Designing a minibinder against a cyanobacterial ribonuclease P protein

A surface rich in arginine and lysine poses an awkward problem: a binder has to accommodate flexible positive charges while also fitting the aromatic and aliphatic groups between them. The target here was such a surface, on the protein component of ribonuclease P from Cyanophyceae. All structures and outcomes below were computed by structure prediction, and none were measured.

Target sequence: MGLARCQRLRGHRVFAALYQNHRHQRGQFFRLRYRPHPEGTGVQAAVVVSTKVSKKAVQRNRLKRQMRSVLRQLLPECTPGWQMVITAQPQALTGQYGDFLRELEQLLQRAGMIHGHPRRRDF

Starting binder, 94 residues: QDVVELVRLDDRYSFKTVERIVRRAARAGADVPIVFGGRVLVADFSEVPDDGREEYADAFLDIFQDAAEEARRRGRPITVVIMIRYNGRRRRLQ

The predicted pose of the binder on its target:
Amino acid sequence: MGLARCQRLRGHRVFAALYQNHRHQRGQFFRLRYRPHPEGTGVQAAVVVSTKVSKKAVQRNRLKRQMRSVLRQLLPECTPGWQMVITAQPQALTGQYGDFLRELEQLLQRAGMIHGHPRRRDF
Amino acid sequence: QDVVELVRLDDRYSFKTVERIVRRAARAGADVPIVFGGRVLVADFSEVPDDGREEYADAFLDIFQDAAEEARRRGRPITVVIMIRYNGRRRRLQ
């Protein structure tokens, strides 16, 4: 089970616009490209795992599922009105879910989508 | 003066062939609509800065792969038509 239908980034014009704009945040595992949603009040996201990360489709699909799971946990914390693409970098093959969650939360905070308190981790 | 590259794929398609063509178009900075399956995806690489074209191609190919897997899961064949279009001037090979 991935992202809810209303949270899925769709449309070729939207994707092109995200690569025409220079708003991005970079980490060890992911690059985040984003823009204000021109018409929407929600948050829409897509994940991308290139063949440059792995030539094996099974590995890419597994990583995409992990990325979507992390997003599903974080998107409710985002202020509304954003569109984004999260792209995996090769180092993501060696990362763990907790590292992904920590990094993506930080990228979203730096982009201004999550305000106030950092995500609380239960230990 | 359009250059049209027609690639027809079914449920046994070669993703590597599609990937090679799309990445070539991206490197050329082509102003292209790219049509695949029963959907239209437009990848206008000319409007994307050089350092973003490869990542945009990655996104396009990933979306195409997901759509193709969904269609296969539903038992539908996929036809891919890739069009590469020069914007008013011919692009030179090499």

The binder mainly presented its second helix, with further contacts from its third strand and a loop. Each design was built on the baseline, meaning the best design so far, and compared with it.

Where E19Q+V42I+D66Y was made, predicted affinity fell sharply, and no reliable bound structure emerged. Binder E19, in the first helix, had grazed target T51, binder V42 in the third strand had rested on target H12, and binder D66 in the second helix had formed a salt bridge with target K64. Tyrosine cannot supply that charge, but the blame could not be assigned to one swap.

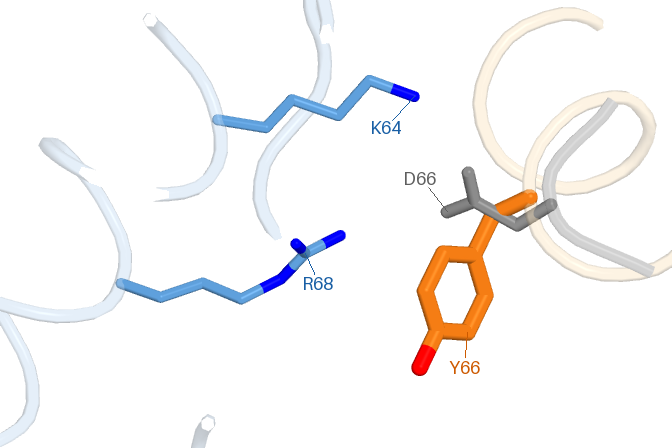
D66Y laid onto the earlier design's pose near target K64 and R68, with the old side chain gray, the new one orange and target residues blue. Each close-up shows one of several predicted models, with close polar atoms joined by dashes; only those that persist from model to model count as bonds in the text.

Taken on its own, E55L appeared to strongly disfavor binding in the prediction. Binder E55, in the second helix, had lain against target Y19 and R33, paired with R31 and R33, and hydrogen-bonded to T87. With leucine the complex could not be modelled confidently, probably because a hydrocarbon leaves both arginines without a partner.

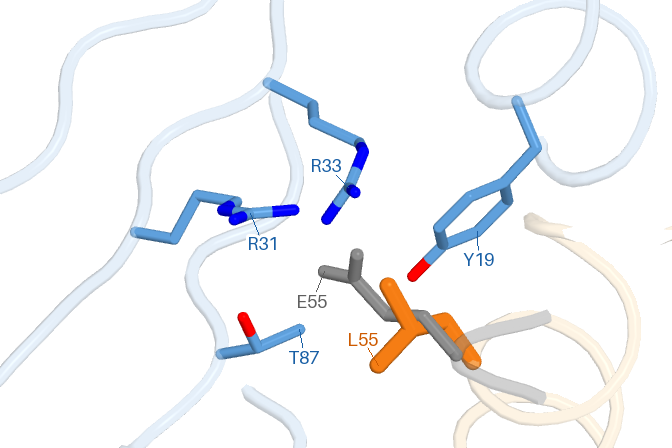
E55L with target Y19, R31, R33 and T87.

Applied to the baseline, E54D favored predicted binding and was carried forward. Glutamate at this second-helix position had both packed against target K52 and formed a salt bridge with it. Aspartate kept only the bridge. Perhaps the shorter side chain held the same charge pair with less flexibility to lose.

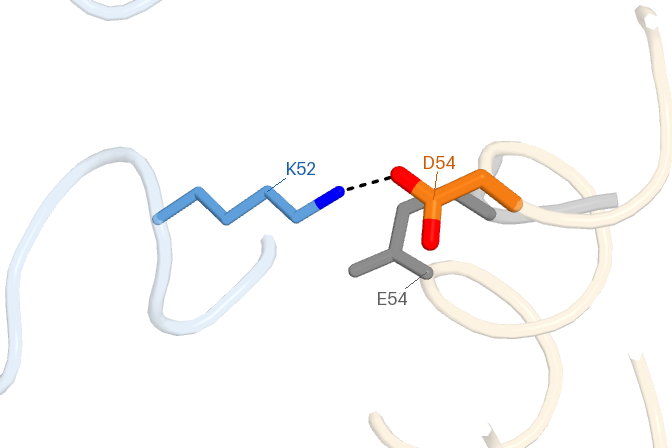
E54D with target K52.

With E19R+R23K+V42T, predicted affinity dropped steeply and the binder's placement became uncertain. The swaps added a positive charge by target T51, exchanged the first-helix arginine near target K52 for lysine, and made the valine on target H12 more polar. Extra positive charge could be unwelcome on this basic surface, though no swap was isolated.

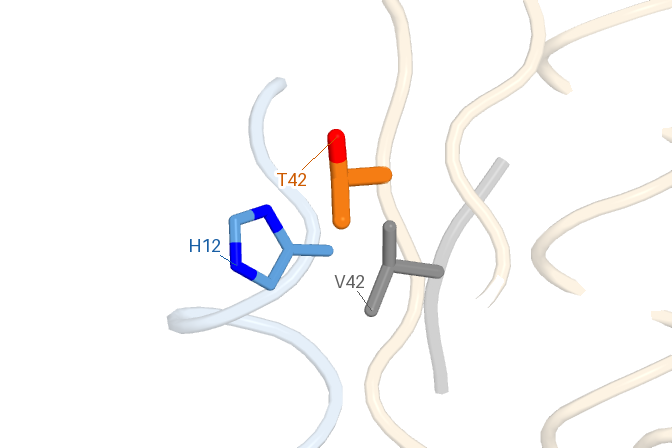
V42T with target H12.

Taken together, V48A+Y56F+A59R appeared very unfavorable for modelled binding, leaving no dependable pose. Binder V48, in the loop, had covered target A16 and Y19. In the second helix, Y56 had contacted target F15, A16 and Y19 and hydrogen-bonded to the H12 backbone, while A59 sat against target Y19 and V48. Lost packing, a missing hydroxyl or a crowded arginine could each have mattered.

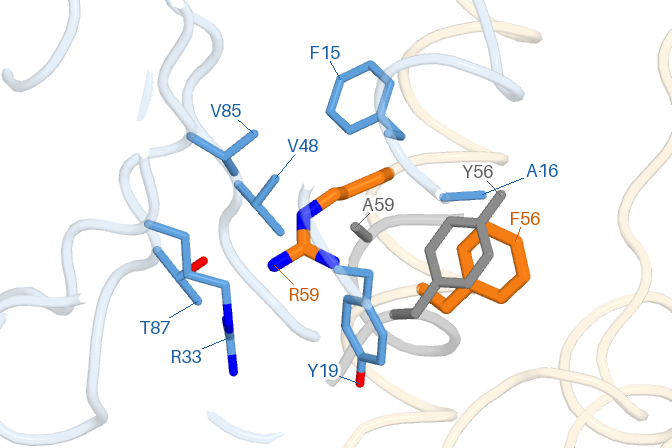
Y56F and A59R with target F15, A16, Y19, R33 and V48.

Applied to the baseline, V42I was predicted to weaken binding greatly. Isoleucine lay on target H12 just as valine had, but binder E47 in the loop traded its backbone hydrogen bond to target Q20 for a packing contact. The extra carbon may have nudged the binder, although so small a change hardly explained the loss.

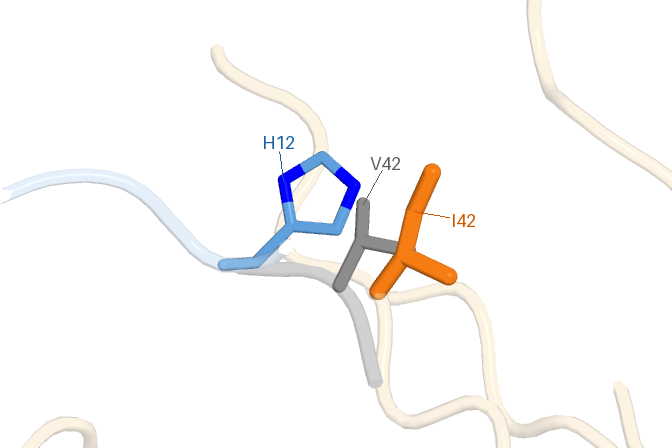
V42I with target H12.

Where E55D was made, computed affinity slid a long way. Aspartate still touched target Y19 and R33 and paired with R31 and R33. Elsewhere, binder Y56 lost its hydrogen bond to the target H12 backbone and E47 lost its bond to Q20, while binder E47 and D62 gained packing. In this background, the shorter reach may have shifted the helix.

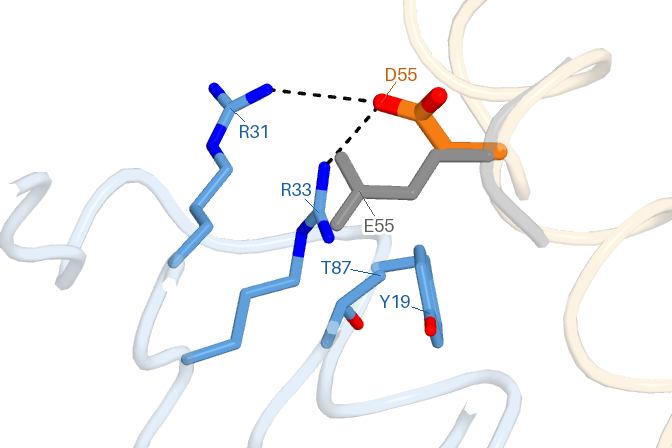
E55D with target Y19, R31, R33 and T87.

As a set, A59F+D62F+Q65D appeared to heavily disfavor predicted binding, and no convincing complex formed. Along the second helix, A59 had fitted against target Y19 and V48, D62 had engaged target V48, the V49 backbone and K64, and Q65 had hydrogen-bonded to target R60. Two phenyl rings may have been too bulky, but their effects could not be separated from that of Q65D.

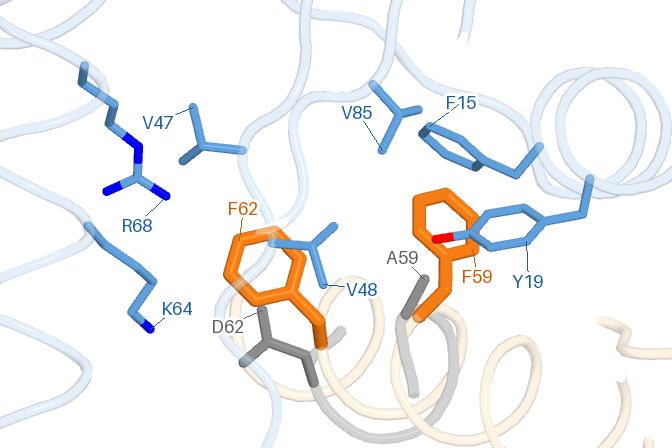
D62F and A59F with target F15, Y19, V48 and K64.

Introduced into the baseline, E55K was far worse for expected binding. Lysine still lay on target Y19, but both arginine salt bridges vanished. Binder V48 also left target Y19, and binder D62 lost its bond to the target V49 backbone while gaining packing on K64. Repulsion from target R31 and R33 was the likely cause.

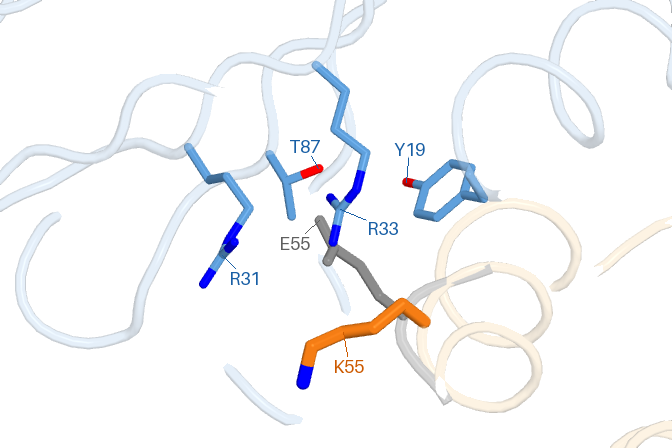
E55K with target Y19, R31, R33 and T87.

With Y56I, predicted affinity plunged and the bound arrangement was no longer trustworthy. The binder's tyrosine had spread across target F15, A16 and Y19 and reached the H12 backbone with a hydrogen bond. Isoleucine is hydrophobic but has neither a flat ring nor a hydroxyl, so greasiness alone was apparently insufficient.

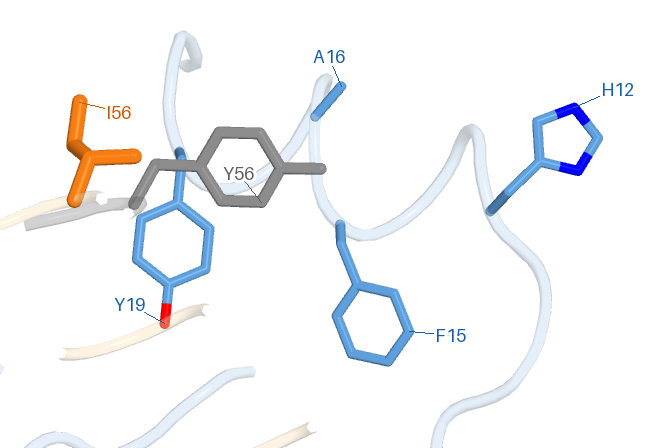
Y56I with target H12, F15, A16 and Y19.

On its own, D62S appeared to favor binding in the prediction, and it joined E54D in the baseline. Serine kept the contact with target V48 and the hydrogen bond to the V49 backbone, and replaced the K64 salt bridge with hydrogen bonds through both side chain and backbone. Binder E19 now packed against and hydrogen-bonded to target T51, and binder D58 bonded to target S50. A small, neutral residue plausibly let the helix settle better along this stretch.

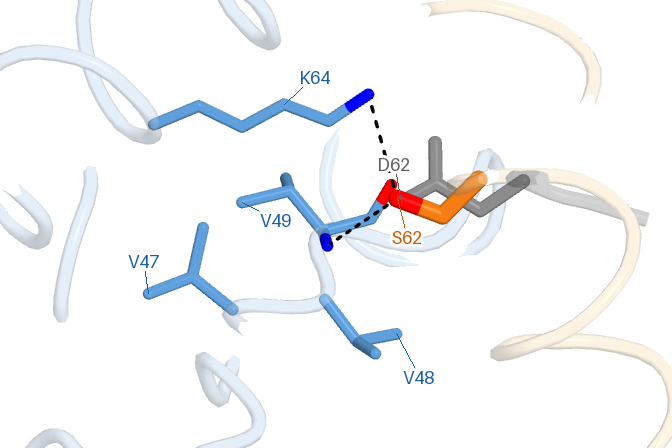
D62S with target V47, V48, V49 and K64.

Applied to this baseline, V42I disfavored predicted binding, though less severely than before. Valine and isoleucine again both rested on target H12, and no other contact changed. The contacts offered no explanation, but valine had now been preferred in two backgrounds.

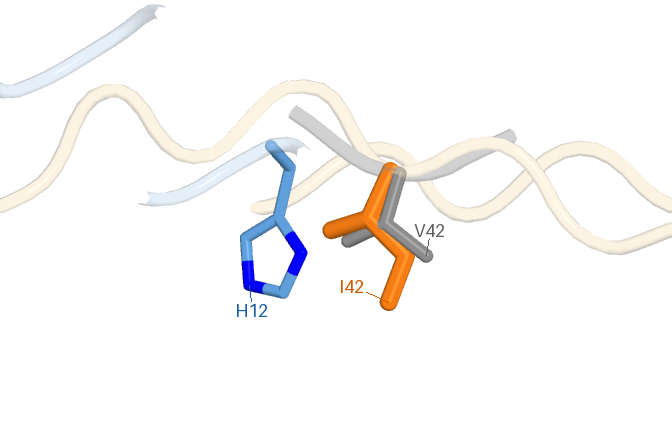
V42I with target H12.

Where S62D+Q65E+D66E was made, modelled affinity fell markedly. Binder D62 regained its salt bridge with target K64, E65 turned a hydrogen bond with target R60 into a salt bridge, and E66 kept the bridges to target K64 and R68 but no longer packed on K64. The contacts with target S50 and T51 that had arrived with serine disappeared. That suggested the reversal at binder position 62 contributed, and more salt bridges had not made a better design.

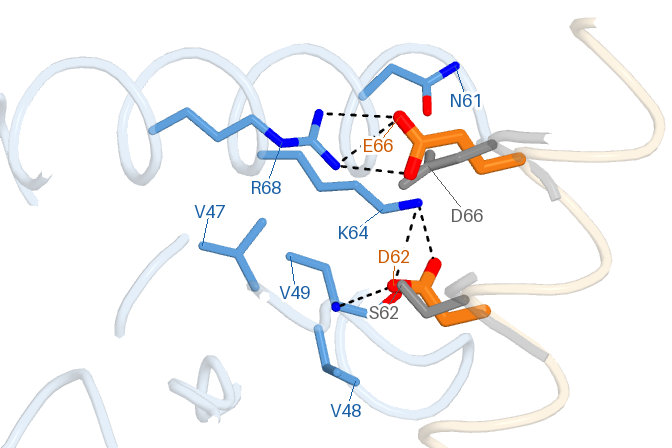
S62D and D66E with target V48, V49, K64 and R68.

Taken alone, R23E appeared to strongly disfavor computed binding. Binder R23 had sat close to target K52, so reversing its charge might have been expected to help. Yet glutamate only brushed K52, binder D54 lost its bridge to that lysine, and binder E19 stopped packing on target T51. The arginine may have been helping to position the nearby binder acids.

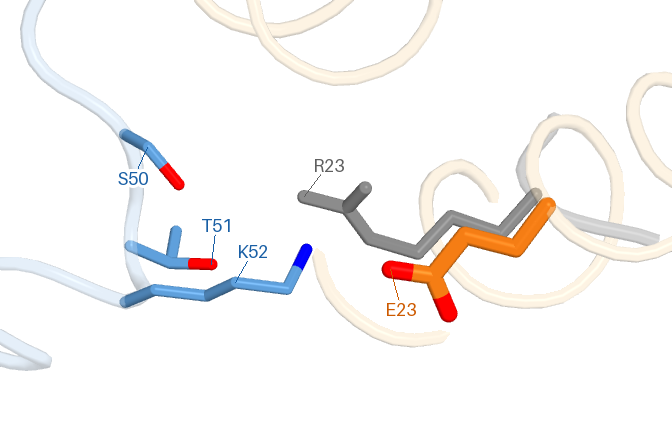
R23E with target S50, T51 and K52.

Applied to the baseline, D54P cut predicted binding substantially. The salt bridge to target K52 went, and proline made no lasting contact. Binder F15 also came off target T51, binder V48 came off target Y19, and binder D58 lost its bond to target S50. Proline lacks both the charge and a backbone NH, so it may also have disturbed the helix.

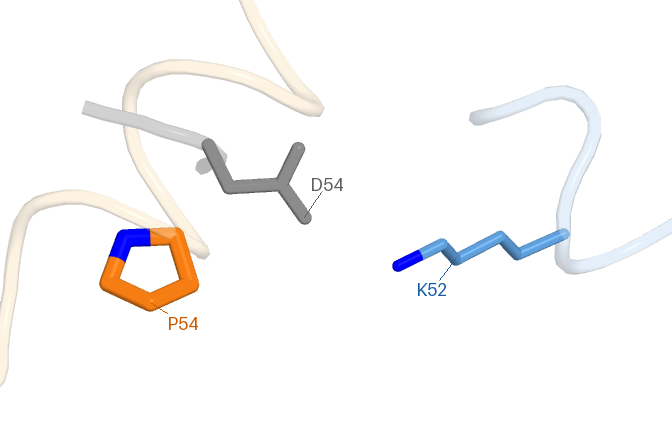
D54P with target K52.

With D58H, expected affinity declined steeply, and the prediction gave no secure binding mode. Binder D58, in the second helix, had packed against target S50 and K52, hydrogen-bonding to the first and pairing with the second. A bulkier, mostly neutral ring probably could not do both jobs.

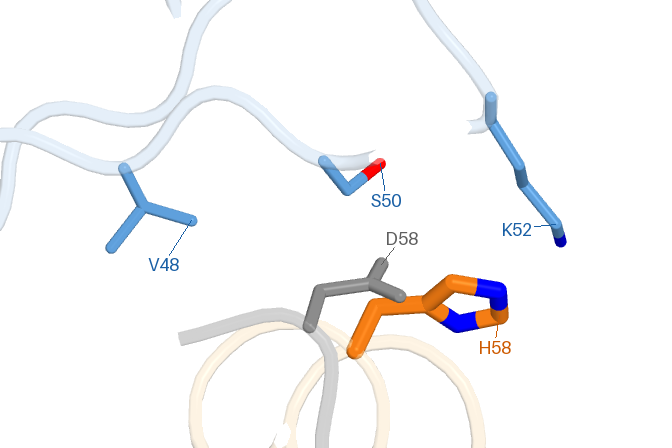
D58H with target V48, S50 and K52.

By itself, R23H appeared highly unfavorable for predicted binding. Histidine removed the like-charge pairing with target K52 but made no stable contact, while binder E19 lost its packing on target T51 and binder D58 its bond to target S50. As with glutamate, the damage showed at other residues, consistent with a supporting role for the arginine.

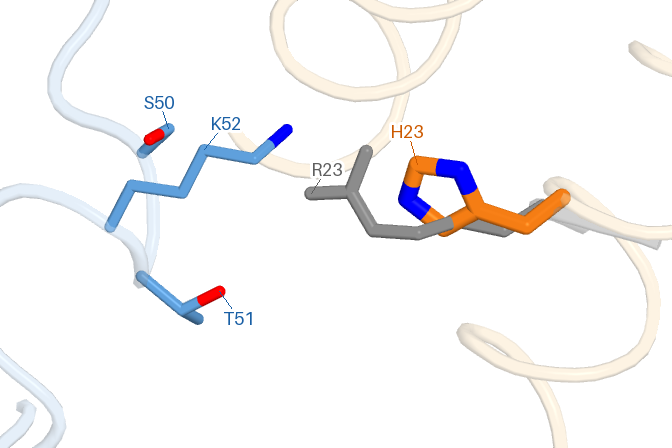
R23H with target S50, T51 and K52.

Applied to the baseline, E55D+I63R+Q65E favored predicted binding and was kept. Binder D55 preserved the contact with target Y19 and the bridges to R31 and R33. Binder R63, in the second helix, lay on target F15 as isoleucine had, presumably using its aliphatic stem. Binder E65 went from one hydrogen bond with target R60 to salt bridges with R60 and K64, and binder E47 gained packing on target A16. Since E55D had fared badly alone on an earlier baseline, and Q65E in other company, context seemed to matter and no single swap could be credited.

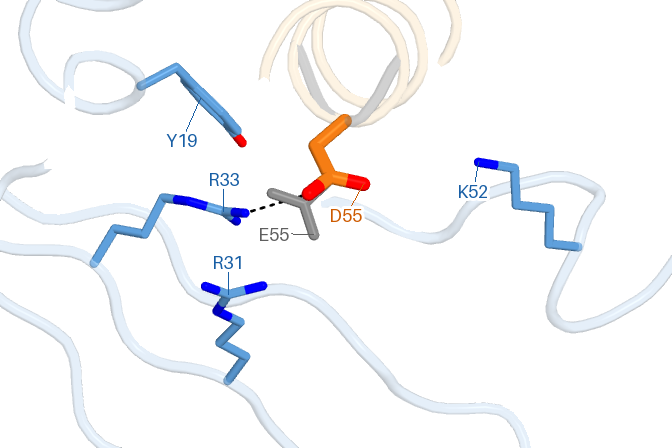
E55D with target Y19, R31, R33 and K52.

That design was the best overall. It carried E54D+E55D+D62S+I63R+Q65E, had a confidently modelled interface and was predicted to bind far better than the start.

Final sequence: QDVVELVRLDDRYSFKTVERIVRRAARAGADVPIVFGGRVLVADFSEVPDDGRDDYADAFLSRFEDAAEEARRRGRPITVVIMIRYNGRRRRLQ

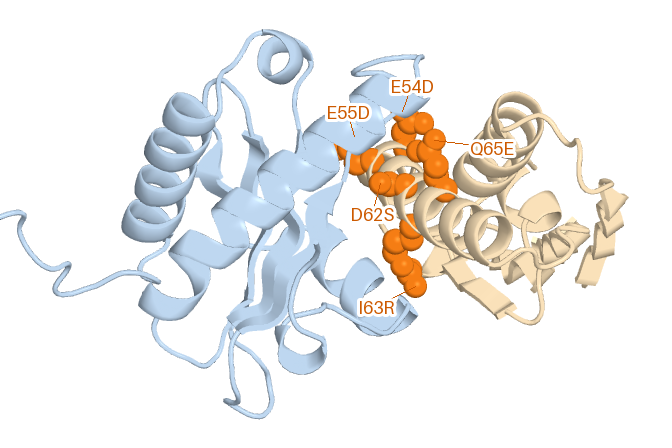
The final complex, with the target pale blue, the binder pale orange and side chains that differ from the start as orange spheres.

For this target, the predictions favored a helix with carefully placed acids around a compact nonpolar center. Binder positions 54 and 58 suited aspartates facing target K52, and position 55 needed an acid for target R31 and R33, with the better length apparently depending on context. Binder E65 and D66 met target R60, K64 and R68 in the best design, though neither was tested alone.

At the center, the predictions favored binder Y56 over target F15, A16 and Y19, and a small, neutral serine at 62 beside target V48, V49 and K64. Binder V48 and A59 completed that packing and were only replaced in unfavorable combinations, while position 63 accommodated isoleucine or arginine against target F15. Toward the edges, binder V42 and R23 were best left alone.

The swaps to avoid, by these predictions, were a hydrophobic or positive residue at binder position 55, proline at 54, isoleucine at 42 or 56, histidine at 58 and probably bulky groups at 59 and 62. Adding negative charge simply because the target was basic was not a dependable route to better predicted binding.